The target is the lasso peptide biosynthesis B2 protein from Nitrospira sp.

Target sequence: MDKGARVIKKYGLAMYITMYMILIRLGLRWLQLPKLLHLLRSSTLAASENLLGIQQVSYYTDRLLKLFPYNAKGNCLPRSLILFVFAPRYGYRVKFHCGVRKCDAGLDGHAWLTRNGEPFLESHRQIMGMVKTFSFPQD

Starting minibinder: DDESAVQVIKAAIIAVKEEIFDVPNDEALVEELEELAKEYEKNGKTRKEVLKAVRKLLKKYSGDDEEIDDLMSLFDFYEF

Here is the predicted structure of the unmutated complex.
Amino acid sequence: MDKGARVIKKYGLAMYITMYMILIRLGLRWLQLPKLLHLLRSSTLAASENLLGIQQVSYYTDRLLKLFPYNAKGNCLPRSLILFVFAPRYGYRVKFHCGVRKCDAGLDGHAWLTRNGEPFLESHRQIMGMVKTFSFPQD
Amino acid sequence: DDESAVQVIKAAIIAVKEEIFDVPNDEALVEELEELAKEYEKNGKTRKEVLKAVRKLLKKYSGDDEEIDDLMSLFDFYEF
């Protein structure tokens, strides 16, 4: 694949992720989380796993959310929702979770994905001690 | 959305059972929250009504308004 075709493909992917970021932020504003997850869920799963592909999606997602932060509590919710949309397209069946843990400064909340019960594109440290308060699909 | 409203109550039950929200007589609080969930599943109450009811129950068992506010703000953050 020549250099020009790779650039066009990456630019197209970044635009596609941006579209979903906008749709998800609108969904979070106008819908409740369980309803939004039902709408975002895909029944189709790519035949083969593409780790580099989903890692590239994660990279662009993190950069876009750095430029357009969601709110003062952080970007974990829209990040997890964007990756929830894209993971099956790269061969990964994932579950979405919200959780809470007690910290010295109060309560800490986080949203993340698992695949086969393990954190997916998420630091284990970030979710250590988290108590799941909501999961989709339901456990 | 009825599913969203009841999820707030279920999240509160988990927080109490897992000692994230720690109160005396937590078994009684859990029982009241479970009864609340049954009532709202049957009656289809609004999210606002559910949030008010959950806060009221938490205040009944805890004098720590800051901890209650922290927990309730996480429910708002998740857009339940």
């Amino acid at each position: 694949m020549d250099k020009g075709a790779r650039v066009i493909k990456k630019y197209g992917l970044a635009m596609y992720i941006t579209m979903y970021m906008i749709l998800i932020r609108l969904g979070l504003r106008w819908l409740q989380l369980p309803k939004l997850l039902h709408l975002l869920r895909s029944s189709t799963l790519a035949a083969s796993e593409n780790l580099l592909g989903i890692q590239q999606v994660s990279y662009y997602t993190d950069r876009l959310l750095k430029l357009f932060p969601y709110n003062a509590k952080g970007n974990c919710l829209p990040r997890s929702l964007i990756l929830f949309v894209f993971a099956p397209r790269y061969g990964y069946r994932v579950k979405f979770h919200c959780g809470v843990r007690k910290c010295d400064a109060g309560l800490d909340g986080h949203a993340w994905l698992t695949r086969n019960g393990e954190p997916f594109l998420e630091s284990h440290r970030q979710i250590m001690g988290m108590v799941k308060t909501f999961s989709f699909p339901q456990d | 959305d009825d599913e969203s409203a009841v999820q707030v109550i279920k999240a509160a039950i988990i927080a109490v059972k897992e000692e994230i929200f720690d109160v005396p007589n937590d078994e009684a609080l859990v029982e009241e929250l479970e009864e609340l969930a049954k009532e709202y599943e049957k009656n289809g109450k609004t999210r606002k009504e559910v949030l008010k009811a959950v806060r009221k129950l938490l205040k009944k068992y805890s004098g720590d308004d800051e901890e209650i506010d922290d927990l309730m703000s996480l429910f708002d953050f998740y857009e339940f």

Every structure and outcome here is a computational prediction, judged at the binding interface, rather than a measurement.

Does Ser4Asn/Phe21Tyr compromise predicted binding relative to the starting design? Yes, severely. Binder Ser4 originally hydrogen-bonds to target Gln32, while Phe21 has no consistent partner. With both swaps, the binder cannot be placed reliably on the target, so neither can be singled out. The starting design remains the running best.

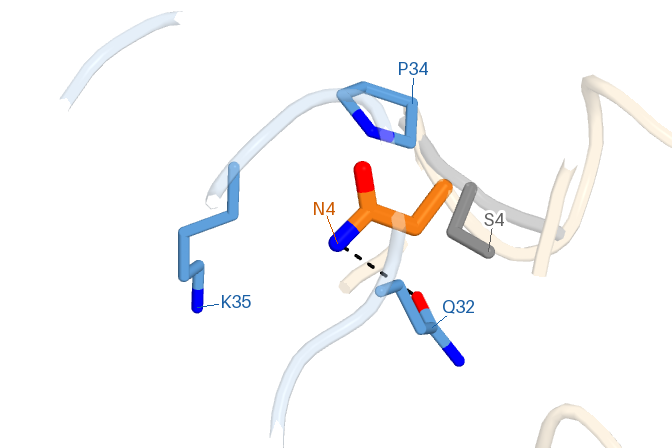
Ser4Asn near target Gln32, Pro34 and Lys35, with the old side chain gray, the new one orange and target residues blue, as in all close-ups. Each close-up shows one of several predicted models, with close polar atoms joined by dashes; the text follows the consensus of the predictions, so the two can differ.

Is Glu3Lys/Glu39Gln/Glu66Lys/Phe77Trp deleterious to predicted binding? No, it is advantageous, and becomes the running best. In the binder's fourth helix, Phe77 lies against target Tyr70, Asn71, Lys73, Cys76 and Leu77. Trp77 keeps Lys73 and Cys76, reaches Gly109 and hydrogen-bonds to Asn71. Its larger ring and NH donor may suit this partly polar site, though the swaps share the credit. Binder position 3 leaves target Pro34, Lys66 grazes target Ala105, and position 39 stays uninvolved.

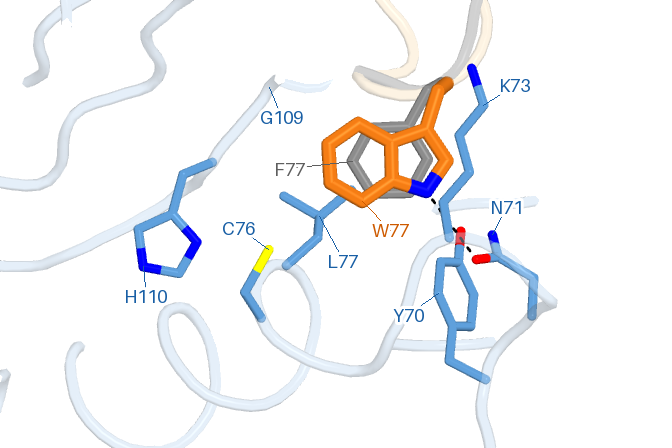
Phe77Trp among target Tyr70, Asn71, Lys73, Cys76, Leu77 and Gly109.

Should I prioritize Gln7Leu/Glu79Asp when choosing which binders to make? No, predicted binding falls. Leu7, in the binder's first helix, touches target Pro34 and Phe134 just as glutamine does. The shorter Asp79 keeps its backbone hydrogen bond with target Leu33 but loses Leu28, and binder Trp77 loses its bond to target Asn71. These losses may outweigh a new salt bridge from binder Glu67 to target Lys102.

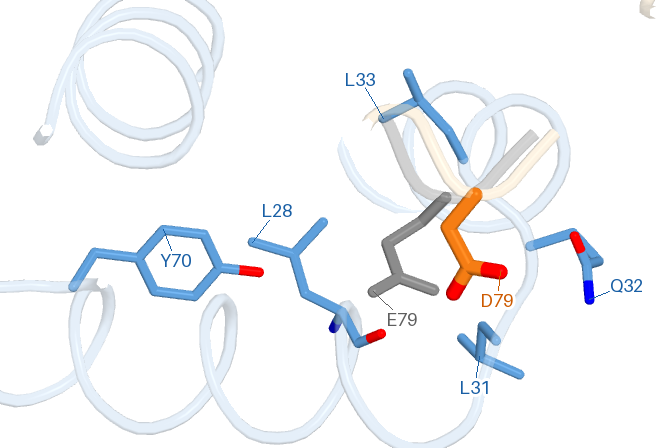
Glu79Asp near target Leu28, Gln32 and Leu33.

Does Asp1Tyr/Arg47Val/Leu71Ile/Glu79Ile help or hurt in the predictions? It hurts badly. In the running best, Asp1 brushes target Lys35, Arg47 meets target Gln32, Leu71 meets target Leu107, and Glu79 contacts target Leu28 and Leu33. All four positions change together and no trustworthy complex emerges, leaving the cause open.

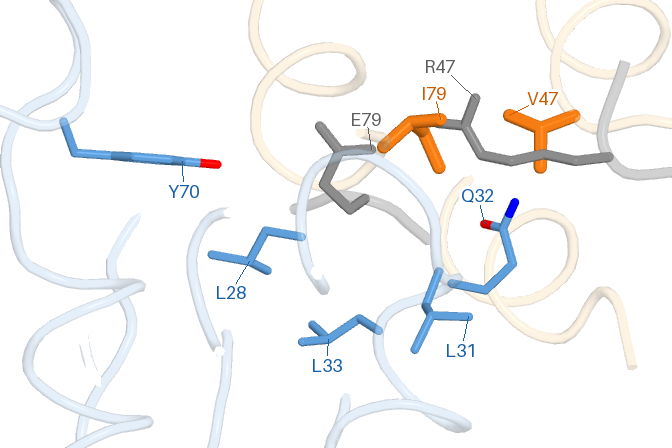
Glu79Ile and Arg47Val near target Leu28, Gln32 and Leu33.

How does Asp1Tyr/Ala11Asn/Tyr78Met rate for predicted binding: helps, hurts or neutral? It hurts greatly, and the binding arrangement becomes uncertain. Binder Tyr78 rests against target Cys98 and His110 and hydrogen-bonds to the backbone of Gly99 and His110, which methionine's side chain is poorly equipped to reproduce. However, Ala11 lies close to target Thr133 and Asp1 close to target Lys35, so those swaps could also matter.

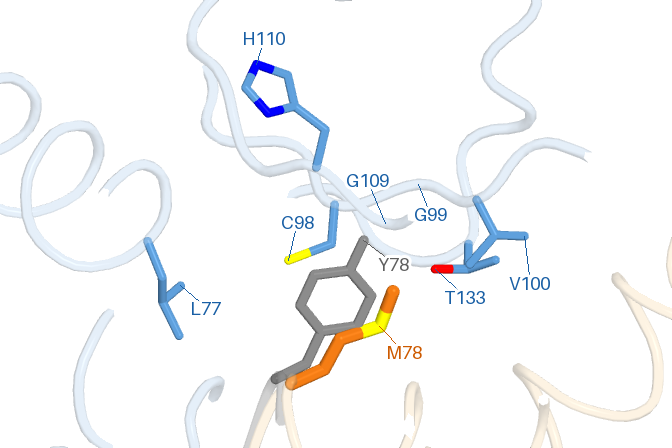
Tyr78Met near target Cys98, Gly99 and His110.

Does Ser4Asn/Gln7Leu/Leu74Ile compromise predicted binding relative to the running best? No, it is an improvement and is carried forward. Leu74 touches target Val100 and Gly109; Ile74 adds Leu107 and Asp108, suggesting that its branched shape fits this largely nonpolar strand surface. Asn4 and Leu7 keep their predecessors' partners. Elsewhere, binder Lys66 bonds to the backbone of target Ala105, and binder Glu67 pairs with target Lys102. Ser4Asn and Gln7Leu, each previously in a losing design, are evidently acceptable here.

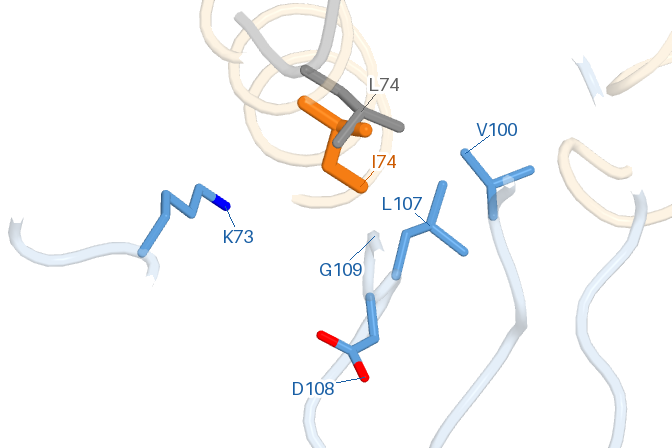
Leu74Ile beside target Val100, Leu107, Asp108 and Gly109.

Is Ile20Leu/Ile74Phe/Tyr78Asn deleterious to predicted binding? Yes, strongly, and the binder shifts. Leu20 loses target Leu107, while Phe74 retains isoleucine's partners. Asn78 gives up tyrosine's contact with target Cys98 and its bonds to the Gly99 and His110 backbone, only skimming Leu28, Leu31, Gln32 and Tyr70. A small polar side chain may fill the original site poorly, although it is not tested alone.

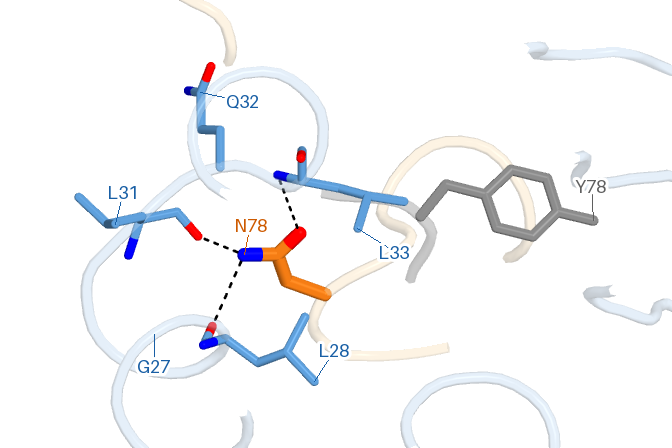
Tyr78Asn near target Leu28, Leu31 and Gln32, with the old binder laid onto the new pose.

Should I prioritize Asp2Glu/Glu18Gln/Ile74Lys for making? No, predicted binding falls sharply, with no dependable placement of the binder. Beforehand, Asp2 hydrogen-bonds to target Gln32 and Glu18 leans on target Val131. Lys74 would bring a charge to the spot where isoleucine meets target Val100 and Leu107, a plausible but unproven cause.

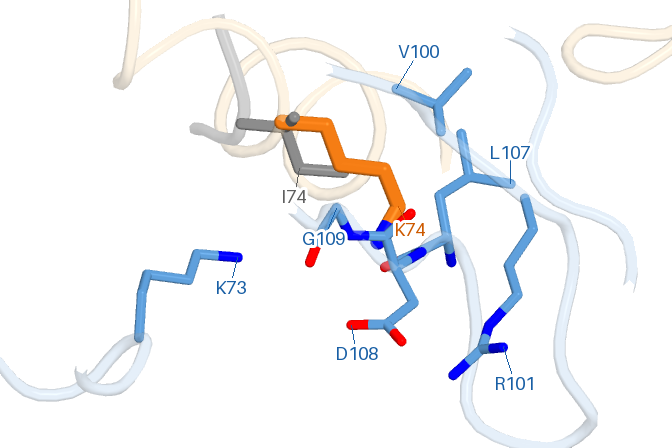
Ile74Lys near target Val100, Leu107 and Gly109, with the variant laid onto the earlier design's pose.

Does Asp2Glu/Tyr78Ile/Glu79Leu help or hurt predicted binding? Neither: it roughly matches the running best, which stays. Glu2 loses the bond to target Gln32. Ile78 keeps target Cys98 but drops tyrosine's hydrogen bonds, while Leu79 keeps the backbone bond with target Leu33 and adds Leu28. That nonpolar contact may compensate; in any case, tyrosine's bonds are dispensable in this combination.

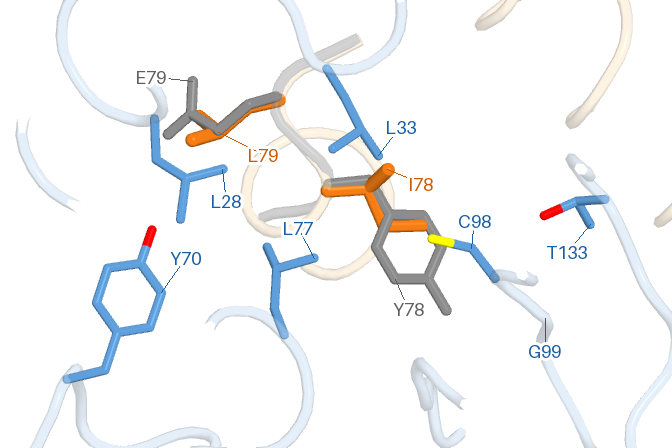
Tyr78Ile and Glu79Leu near target Leu28, Leu33 and Cys98.

Rate Phe21Tyr/Lys38Arg: is it predicted to help, hurt or be neutral? It hurts substantially. Position 38 has no steady partner either way. Unlike phenylalanine, Tyr21 engages target Lys102 and Leu107, but the binder moves, and its Ile20 loses target Val100 and Arg101. The added hydroxyl may favor a poorer arrangement, consistent with the earlier design containing Phe21Tyr.

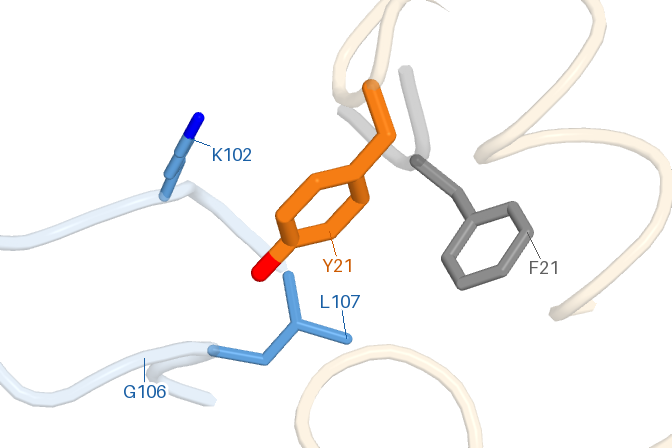
Phe21Tyr beside target Lys102, Gly106 and Leu107.

Does Ile14Leu/Asp22Ser/Tyr78Phe compromise predicted binding relative to the running best? Yes, by a wide margin. Position 14 still meets target Thr133, and position 22 still grazes target Lys102. Phe78 lies against target Cys98, Gly99 and His110 but lacks the hydroxyl for tyrosine's hydrogen bonds. That may contribute, yet the Ile78 design loses those bonds without a net penalty, so the explanation is incomplete.

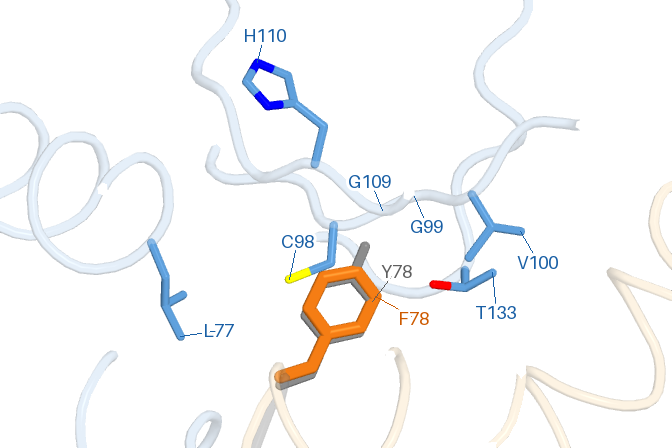
Tyr78Phe near target Cys98, Gly99 and His110.

Is Lys17Arg/Glu34Arg deleterious to predicted binding? Yes. These positions, in the binder's first and second helices, have no lasting contact with the target before or after. The pair makes the binder more positive, but the contacts do not explain the decline.

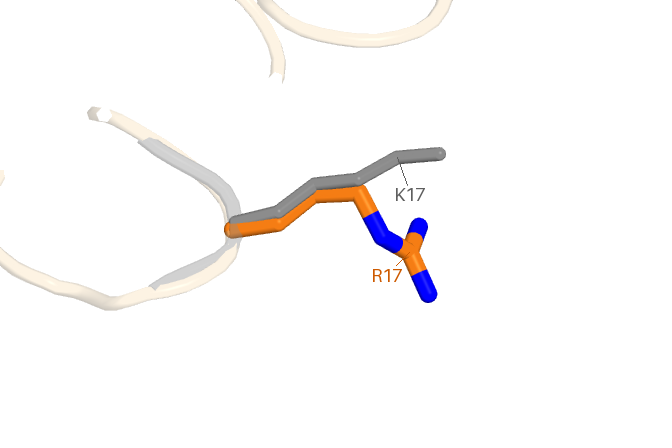
Lys17Arg, with no target residue close enough to be drawn.

Should I prioritize Ile20Leu/Glu67Asp/Trp77Phe? No, predicted binding drops. The binder repositions, and Leu20 makes only glancing contacts where isoleucine sits against target Val100, Arg101, Leu107 and Val131. Asp67 preserves the salt bridge to target Lys102 but loses Leu107. Phe77 keeps target Cys76 and His110 and gains Gly109, but loses Lys73 and Leu77. Looser packing across these sites is a likely reason.

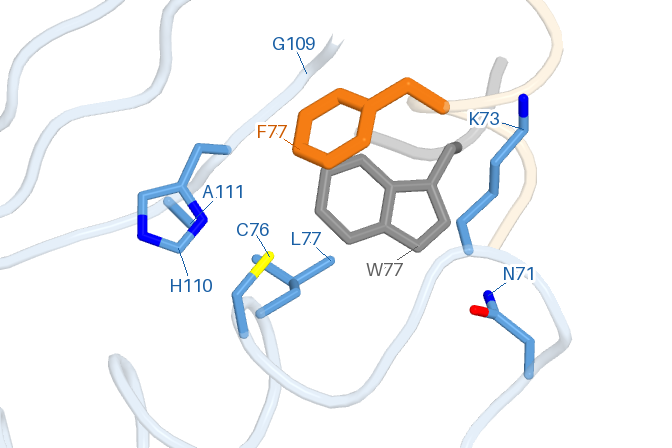
Trp77Phe among target Lys73, Cys76, Leu77, Gly109 and His110.

Does Ala15Val/Glu79Asp help or hurt predicted binding? It helps, giving a new running best. Ala15 only just reaches target Val100, whereas the larger Val15 settles against it. Binder Leu71 also gains that valine, though binder Ile20 loses target Leu107. Asp79 keeps the same backbone bond with target Leu33. Fuller nonpolar packing around Val100 may account for the gain, but neither swap is isolated.

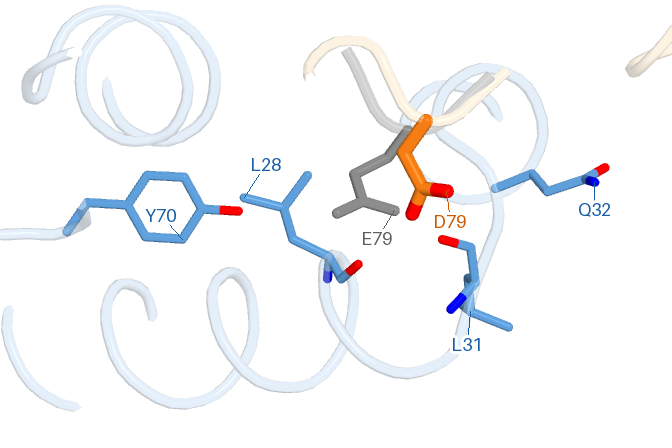
Glu79Asp near target Leu28, Leu31, Gln32 and Tyr70.

Rate Val8Ala/Gly63Asp/Ile68Val for predicted binding: helps, hurts or neutral? It helps and becomes the running best. None of these positions steadily touches the target before or after, but the binder shifts. Its Lys3 now bonds to the backbone of target Leu28 and Arg29, while its Val15 leaves target Val100 and its Asn4 leaves target Pro34. The effect is presumably indirect, and the Lys3 bonds cannot explain it alone, since they also appear in the losing Ile20Leu/Glu67Asp/Trp77Phe design.

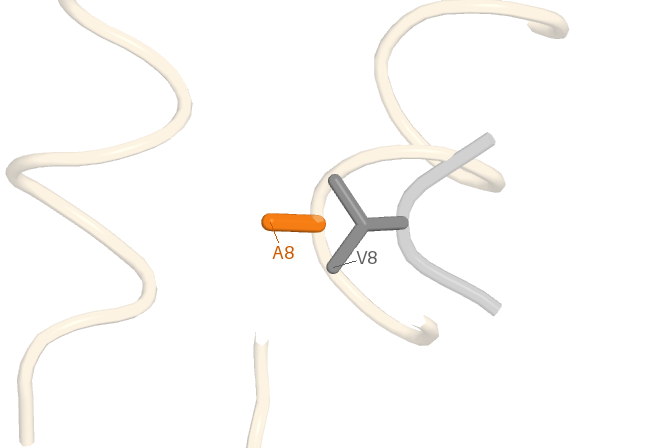
Val8Ala, with no target residue near enough to be drawn.

Does Ile20Leu/Leu71Trp/Tyr78Leu compromise predicted binding relative to the running best? Yes, heavily. Leu20 keeps target Val131 but loses Lys102, and Trp71 lacks even leucine's light touch on target Leu107. In the shifted arrangement Tyr78 hydrogen-bonds to target Thr133, whereas Leu78 finds no regular partner. Binder Trp77 also loses target Cys76 and Ala111, so the damage appears widely spread.

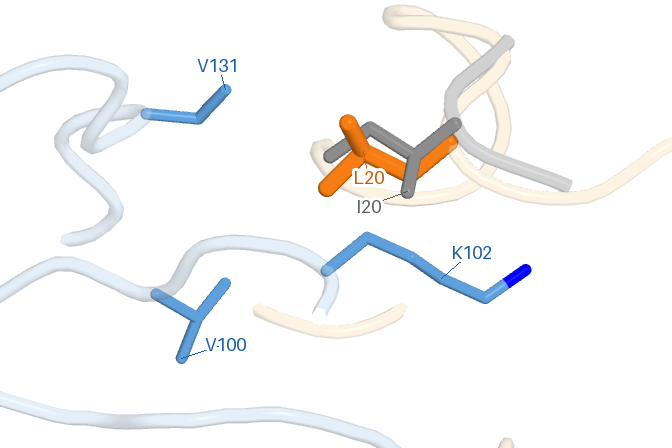
Ile20Leu near target Val100, Lys102 and Val131.

Is Leu7Ile/Leu71Met/Tyr78Phe deleterious to predicted binding? Yes. Ile7 keeps target Phe134 but loses Leu33, and Met71 brushes target Leu107 as leucine does. Without a hydroxyl, Phe78 trades the hydrogen bond to target Thr133 for a faint contact. Binder Phe21 also loses target Lys102 and Leu107. Together these losses plausibly explain the decline.

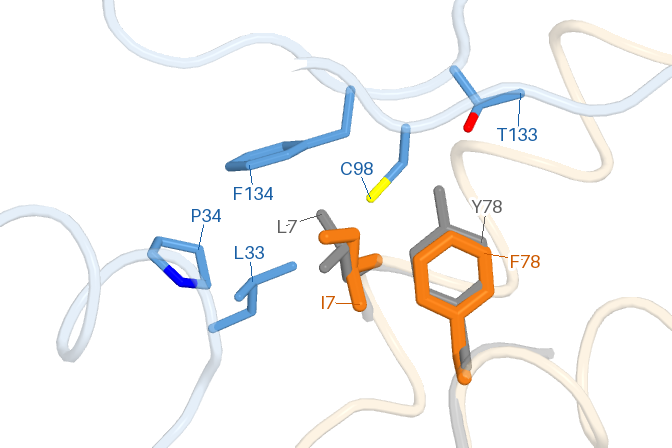
Leu7Ile and Tyr78Phe near target Leu33, Thr133 and Phe134.

The best design overall is the one completed by Val8Ala/Gly63Asp/Ile68Val, which also carries Glu3Lys/Glu39Gln/Glu66Lys/Phe77Trp, Ser4Asn/Gln7Leu/Leu74Ile and Ala15Val/Glu79Asp. Its interface is confidently modelled, and it is predicted to bind far better than the start.

Final sequence: DDKNAVLAIKAAIIVVKEEIFDVPNDEALVEELEELAKQYEKNGKTRKEVLKAVRKLLKKYSDDDKEVDDLMSIFDWYDF

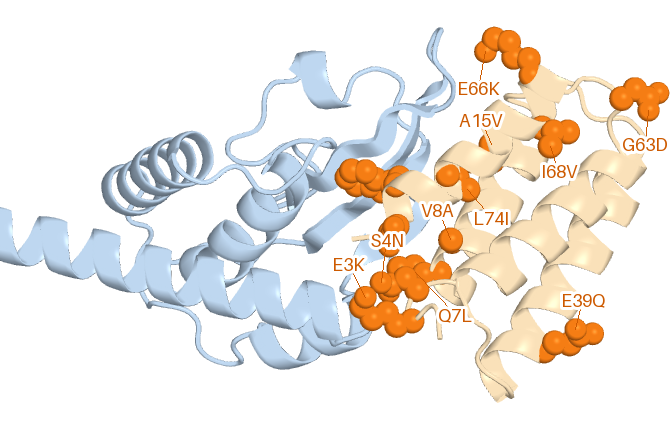
The whole final complex, with the target pale blue, the binder pale orange and side chains that differ from the start as orange spheres.

The predictions favor a binder with well-fitted nonpolar side chains and a few polar anchors. The fourth helix and tail supply Ile74 against target Leu107, a large Trp77 against target Lys73, Cys76 and Gly109 to Ala111, and Phe80 against target Leu28, Leu33 and Leu77. Tyr78 offers a hydroxyl to target Thr133; only one design replacing it, with Ile78 beside Leu79, holds level. Position 79 bonds through its backbone and accepts more than one kind of side chain.

Toward the other end of the binder, Leu7 meets target Leu33 and Phe134, Ala11 and Ile14 meet target Thr133, and Ile20 and Phe21 together cover target Lys102, Leu107 and Val131. Binder Lys3, Asn4, Lys66 and Ser73 add hydrogen bonds to the target's backbone.

The predictions disfavor designs with Leu20, Tyr21, phenylalanine or lysine at 74, a return to Phe77, or most replacements of Tyr78. Because every swap comes with others, these are tendencies, and even positions away from the interface can change the predicted fit.